# Side-chain substitutions in a minibinder against O-acetyl-ADP-ribose deacetylase

A binder at this site has to cover two kinds of surface at once. One is an alanine-rich helix, which offers little beyond methyl groups and backbone atoms. The other is a set of loops where glycines and hydrophobic side chains lie beside basic ones. The target is the macro domain-containing O-acetyl-ADP-ribose deacetylase (Regulator of RNase III) from Actinomycetes. All structures and binding outcomes here were computed, and none came from an assay.

Target sequence: MIVQGSGDLLDADVDALVNAVNCVGVMGKGLALQFKQRFPGYFAAYAAACAAGEVRLGQVHVVSLDRCFISFPTKGHFRSRSKLSDVASGLDDLVRVIDSLGLRSVAVPPLGAGLGGLSWADVEPLIAAKLGPLDATVLVYRPENAVRLGL

Starting binder: SERARLLRREASLERQIASIERRIAYYKRKQAASRGISGALYKRFEDTVIALIIELTDVDTQLAQTQAALAAL

Predicted complex (target, then binder):
Amino acid sequence: MIVQGSGDLLDADVDALVNAVNCVGVMGKGLALQFKQRFPGYFAAYAAACAAGEVRLGQVHVVSLDRCFISFPTKGHFRSRSKLSDVASGLDDLVRVIDSLGLRSVAVPPLGAGLGGLSWADVEPLIAAKLGPLDATVLVYRPENAVRLGL
Amino acid sequence: SERARLLRREASLERQIASIERRIAYYKRKQAASRGISGALYKRFEDTVIALIIELTDVDTQLAQTQAALAAL
Repeated sequence: MIVQGSGDLLDADVDALVNAVNCVGVMGKGLALQFKQRFPGYFAAYAAACAAGEVRLGQVHVVSLDRCFISFPTKGHFRSRSKLSDVASGLDDLVRVIDSLGLRSVAVPPLGAGLGGLSWADVEPLIAAKLGPLDATVLVYRPENAVRLGL
Repeated sequence: SERARLLRREASLERQIASIERRIAYYKRKQAASRGISGALYKRFEDTVIALIIELTDVDTQLAQTQAALAAL
């Protein structure tokens, strides 16, 4: 079940926070920088996972600390652009992880439609198709530049 | 001029990123070569890569700040 997220994703009262990441380990700007600043332990775990080659396009990476964090790679490199096919594959793996962990709620950013350069008009229907059938409550956050896209 | 100064800083930060990324690639290759041979070397190279990723993140933040300042001119 999809619900439009409002306010700061980092403050969402959900079982897991999803972060749009690269595979290098850099959280230097945008939402990723906010995750690093708010959750330095999560950033350290993500950086170690990247160094070990454990963060790959098409898969999500889970860090269980005081909260559940899900790294969703939308780019191989922090200066690259996103591909819609990588978002689609990552969403399939996100569904698997939500089910396997029994998550009842997750907060999802605009995967690939921010710094990744994908159109929200292309990404939003994909998120709706993949995550909409879930029983879990999925809070979907819009890009900063979107006024209202309607879900 | 301020624009010229910010452009020089941007170029300097871009060179730092390229240098750090070459070092990450080098140590990731060393890490991979040590797999199944020496767990101690594997971990040592992994720790070096992690330290470089942390440095790269800080430089990328500085680049983003410089680019924002340029856009505000």

The 73-residue binder met the target with two helices. In each round, a script made substitutions in the reference, meaning the best design so far, and the variant was compared with it.

## Round 1: E14->Q, V49->T and I50->A

In the starting binder, E14 on helix 1 formed a salt bridge with target R79, while V49 and I50 on helix 2 rested against target A51 and A48, respectively. With all three replaced, predicted binding was much weaker, and no reliable pose emerged. Losing the charge pair or the nonpolar surface could have been responsible, but the effects could not be separated.

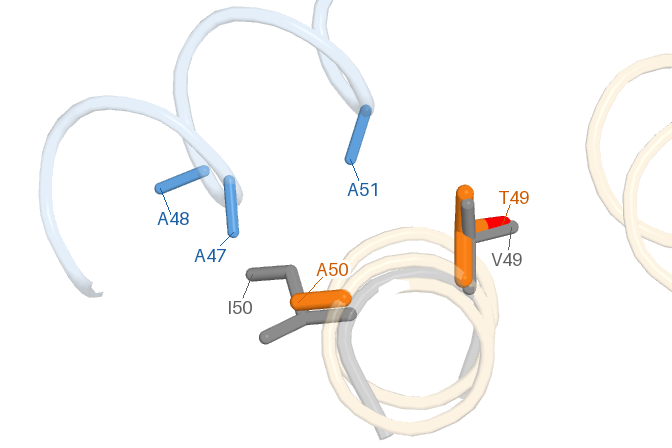
I50->A and V49->T laid onto the earlier pose near target A47, A48 and A51, with old side chains gray, new ones orange and target residues blue. Here and below, any dashes link polar atoms that lie close in one sampled model; the text counts only contacts that most of the models share.

## Round 2: I37->V, V49->I and Q65->E

Binder V49 touched target A51, whereas I37 in the binder's loop and Q65 on helix 2 had no lasting contact. The combination was expected to enhance affinity and became the reference. I49 still met A51, and binder K28 went from packing against that alanine to hydrogen bonding with its backbone. The larger isoleucine may have covered it better, although no substitution was tested alone.

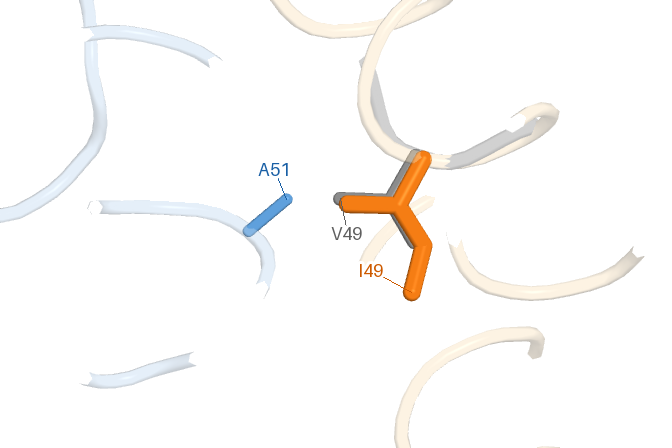
V49->I beside target A51.

## Round 3: R23->Q

Binder R23, on helix 1, had no consistent partner on the target. Glutamine left predicted binding essentially unchanged and was not kept. It found no partner either, suggesting that this charge mattered little to the interface.

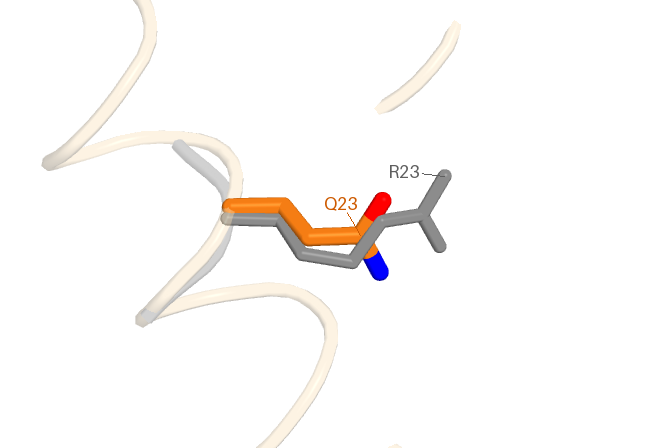
R23->Q, with no target residue near enough to draw.

## Round 4: I53->W

Binder I53, on helix 2, nestled against target G25, A47 and A51. The tryptophan variant was a far poorer predicted binder and could not be placed with confidence. Such small target residues let a helix approach closely, probably leaving no room for an indole ring.

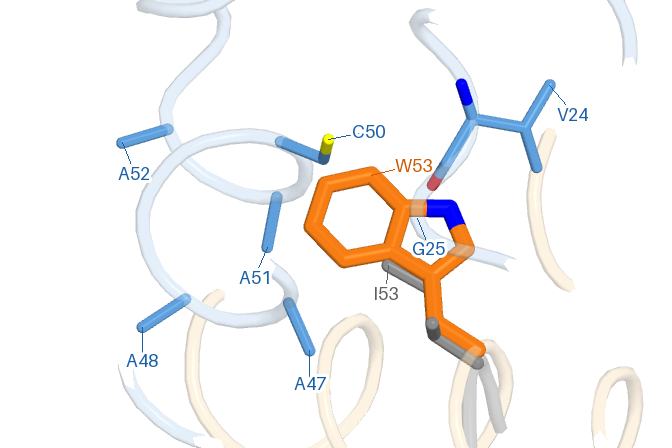
I53->W overlaid on the earlier pose, with target residues including G25, A47 and A51.

## Round 5: E21->L

On helix 1, binder E21 lay against target H77 and hydrogen bonded to it. Leucine was predicted to diminish binding sharply. It still touched H77 but could not form the hydrogen bond, and binder T57 lost contact with target V26. Nonpolar contact apparently could not replace the polar interaction.

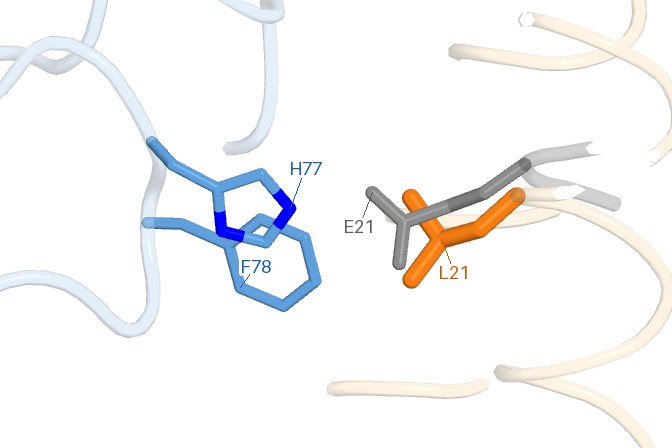
E21->L near target H77 and F78.

## Round 6: T57->I

Binder T57, on helix 2, sat among target V26, M27, K36 and F43. The substitution was expected to hurt binding severely, and it gave no dependable pose. Isoleucine keeps threonine's branching but puts an ethyl group in place of the hydroxyl, so this enclosed spot may have needed the smaller size, the polarity or both.

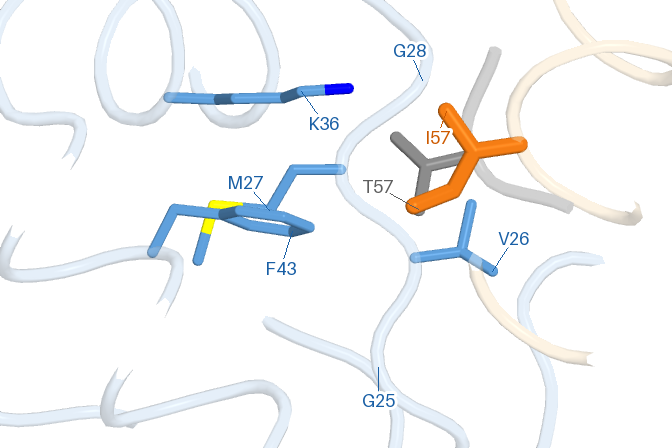
T57->I among target V26, M27, K36 and F43.

## Round 7: I50->T

Binder I50 leaned on A48 of the target helix. Predicted binding was much stronger with threonine, and this variant became the reference. T50 reached both target A47 and A48. Elsewhere, binder E46 gained contact with target A51 and A52, and binder I17 with target R79, while K28 lost its hydrogen bond to the target A51 backbone. A smaller branched residue plausibly let helix 2 settle better against the alanines.

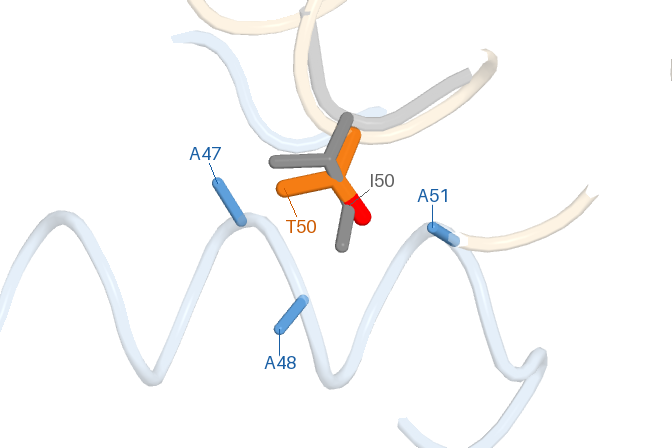
I50->T facing target A47, A48 and A51.

## Round 8: T61->Y

Farther along helix 2, T61 hydrogen bonded to the backbone of target G28 and touched target L33. Tyrosine was expected to reduce affinity greatly, and the binding geometry became uncertain. Its hydroxyl sits at the end of a bulky ring, probably too far out to reproduce threonine's short link to the loop.

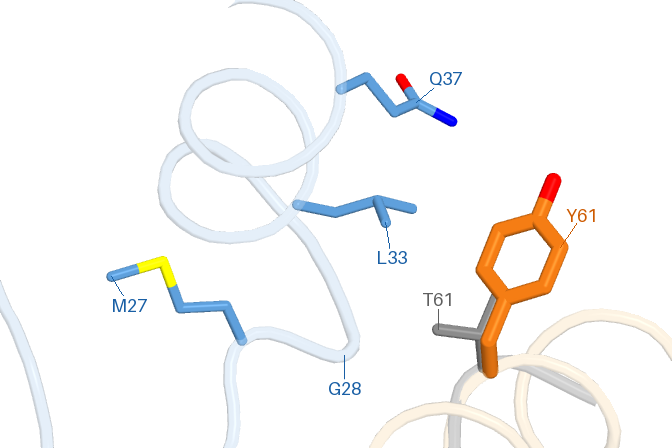
T61->Y superimposed on the earlier pose near target M27, G28, L33 and Q37.

## Round 9: I54->L, T57->I and D60->E

On helix 2, I54 touched target F43, and T57 met target V26, M27, K36 and F43. Binder D60 lay against target V26, G28 and F78 and paired with target K29. The result was a much poorer predicted binder with no trustworthy pose. T57->I had caused a large predicted loss alone and could account for this one, leaving the other two substitutions unjudged.

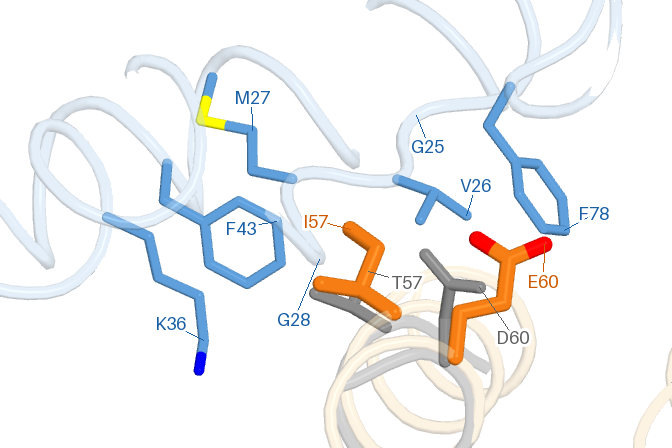
T57->I and D60->E laid onto the earlier pose near target V26, G28, F43 and F78.

## Round 10: E14->W, I17->K and L63->Q

All three binder residues approached target R79: E14 formed a salt bridge, I17 packed against it, and L63 grazed it from helix 2. Together, the substitutions were predicted to diminish binding greatly, and no pose was convincing. Removing an acid and adding a lysine beside an arginine likely turned attraction into repulsion, though tryptophan's bulk may also have contributed.

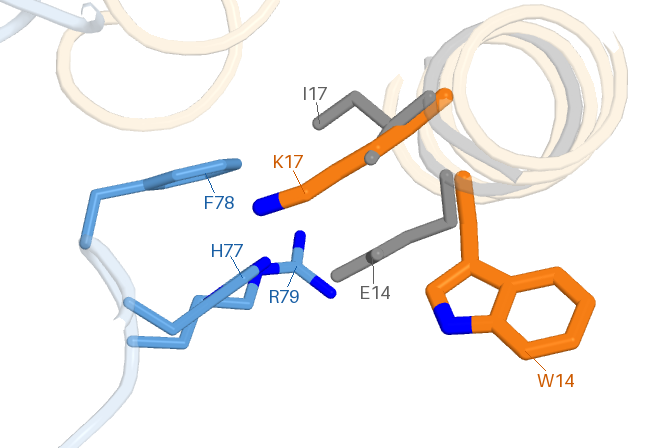
I17->K and E14->W overlaid on the earlier pose beside target H77, F78 and R79.

## Round 11: E46->T

Binder E46, on helix 2, lay across target A51 and A52. Threonine was predicted to boost binding and was carried into the new reference. It kept both contacts, while binder K28 and Q31 gained hydrogen bonds to the backbones of target C50 and A51, respectively. Contacts of binder I17 with target R79 and binder D60 with target G28 lapsed. A short, neutral side chain probably suited alanines that offered a carboxylate no countercharge.

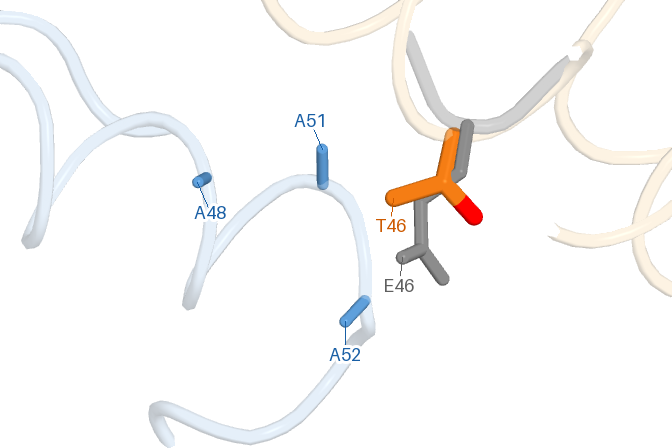
E46->T beside target A48, A51 and A52.

## Round 12: D60->L

Binder D60 formed a salt bridge with target K29 and touched target V26 and F78. Predicted affinity stayed about level with leucine, so the reference stood. L60 kept the two hydrophobic neighbors without the salt bridge. Binder E21 gained contact with F78, and binder I53 lost contact with target C50. Better nonpolar packing may have offset the missing charge pair.

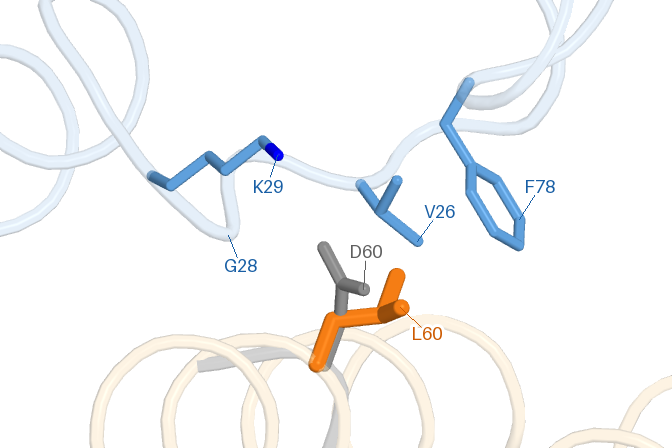
D60->L among target V26, G28, K29 and F78.

## Round 13: E21->I

In the reference, binder E21 still hydrogen bonded to target H77. Isoleucine made predicted binding far weaker. It touched target F78 instead of H77, and binder I17 regained contact with target R79. As with leucine, hydrophobic contact seemed a poor exchange for the hydrogen bond.

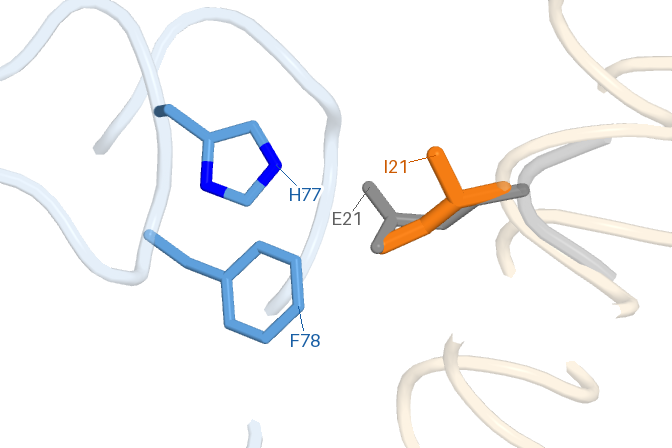
E21->I next to target H77 and F78.

## Round 14: E21->Y

This round put an aromatic residue in place of the same hydrogen bond partner of target H77. The substitution was expected to reduce affinity, though less than the aliphatic ones had. Y21 rested against target V24 and H77 without the hydrogen bond, and binder D60 picked up target G28. The ring's broader contact may have been partial compensation.

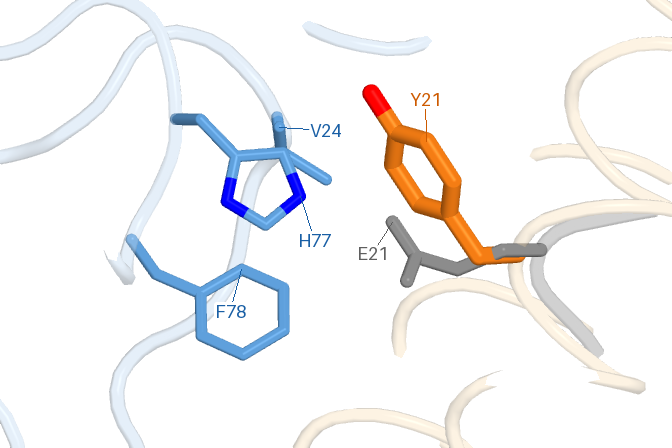
E21->Y with target V24, H77 and F78.

## Round 15: E21->K

Lysine reversed the charge of binder E21, which faced target H77. Predicted binding was much weaker, and the variant had no well-defined placement. Lysine cannot accept a hydrogen bond as glutamate does, and its positive charge was probably unwelcome near target R79.

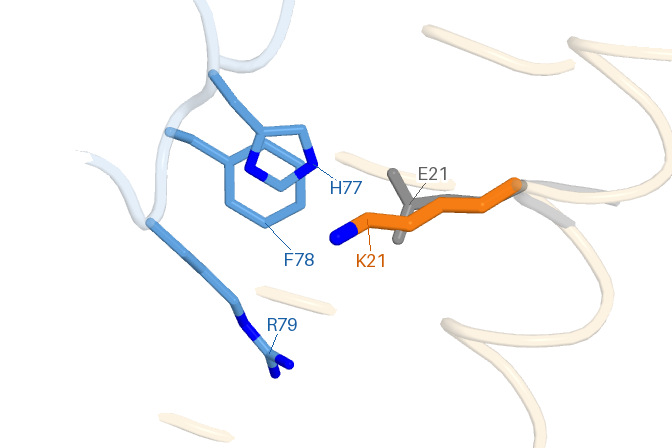
E21->K superimposed on the earlier pose near target H77, F78 and R79.

## Round 16: I49->E

Binder I49 covered target A51. Glutamate here was expected to hurt binding, and isoleucine stayed. E49 still reached A51, but target C50 lost both its backbone hydrogen bond with binder K28 and its contact with binder I53. A charge against this nonpolar patch may have unsettled the neighboring interactions.

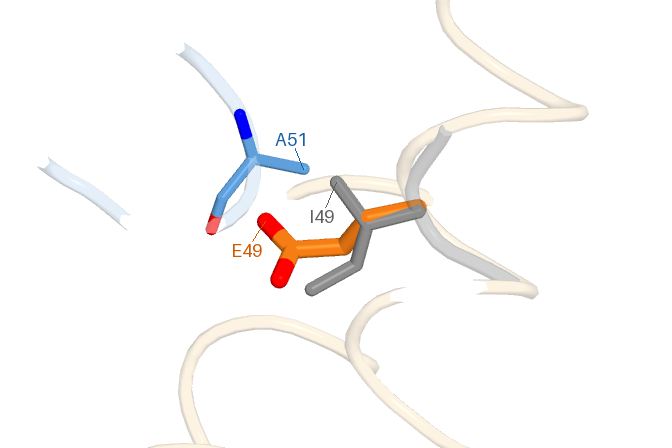
I49->E against target A51.

## Round 17: L56->F

Binder L56, on helix 2, fitted against target V26 and F78. Phenylalanine produced a far poorer predicted binder, for which no reliable complex was obtained. Since both residues are hydrophobic, the ring's size and rigid shape were the likely difficulty.

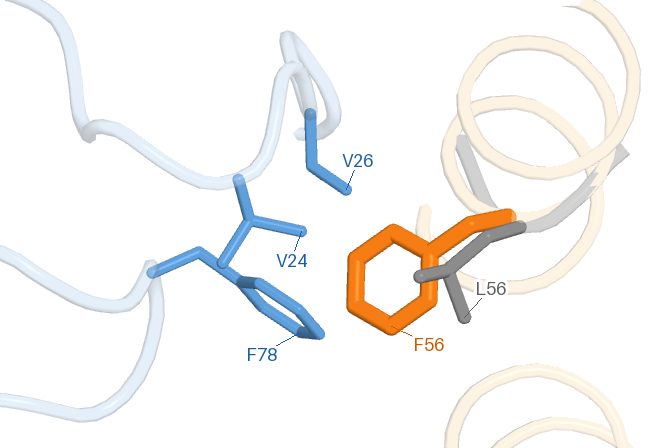
L56->F laid onto the earlier pose beside target V24, V26 and F78.

## Round 18: Q31->M, T48->I and I54->F

On helix 1, Q31 hydrogen bonded to the backbone of target A51. On helix 2, T48 had no regular contact and I54 touched target F43. The set was expected neither to help nor to hurt appreciably, and was not kept.

Binder M31 traded the hydrogen bond for contact with target A52, I48 stayed out of the interface, and F54 spread over target F43, A44 and A47. Binder D60 gained target G28, while I53 and T61 lost target C50 and L33, respectively. Gains and losses may have cancelled.

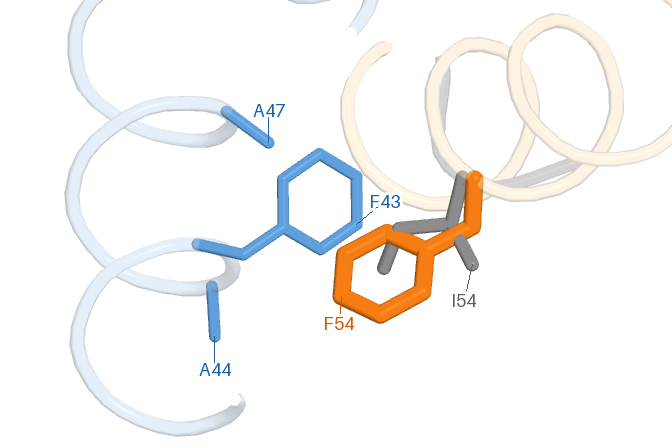
I54->F near target F43, A44 and A47.

## Round 19: Y42->Q

Binder Y42, early in helix 2, only brushed target A52. Predicted binding was much the same with glutamine, and the reference was retained. Q42 made no persistent contact, and binder T61 no longer touched target L33. The ring appeared to contribute little at this edge of the site.

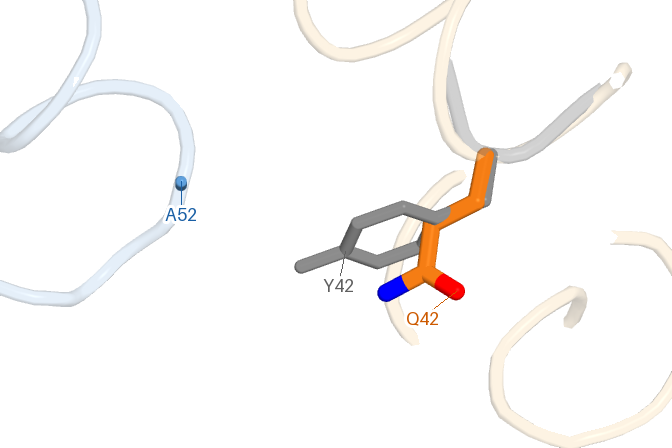
Y42->Q near target A52.

## The final design

The best design overall was the reference from round 11, carrying I37->V, E46->T, V49->I, I50->T and Q65->E. Its predicted binding was far stronger than that of the start, and its interface was modelled with confidence.

Final binder: SERARLLRREASLERQIASIERRIAYYKRKQAASRGVSGALYKRFTDTITALIIELTDVDTQLAETQAALAAL

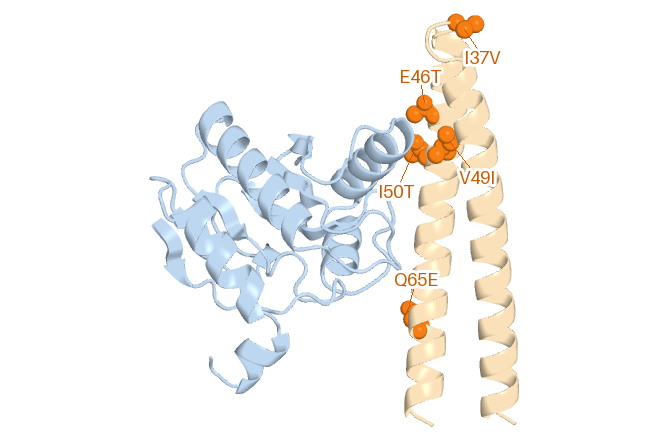
The whole final complex, with the target pale blue, the binder pale orange and side chains that differ from the start as orange spheres.

## What this target wants from a binder

Against the target's alanine-rich helix, the predictions favored compact, uncharged side chains: threonine at binder position 50 above all, threonine at 46, and isoleucine over glutamate at 49. Binder K28 and Q31 added hydrogen bonds to the target backbone there.

In the center, the predictions favored keeping binder I53 against target G25 and the alanines, L56 against target V26 and F78, T57 beside target M27 and F43, and T61 bonded to the target G28 backbone. The larger residue tried at each was strongly disfavored. Position 60 accepted leucine as well as aspartate, and position 54 tolerated phenylalanine within a combined change.

Toward the target's H77 and R79 loop, the predictions favored acids. Glutamate at binder position 21 outperformed every replacement. Binder E14 paired with R79 but was never changed alone, and the final salt bridge between binder D58 and target K36 went untested. On these predictions, the things to avoid are extra bulk at positions 53, 56, 57 and 61, acids against the alanines, and positive charge facing that loop.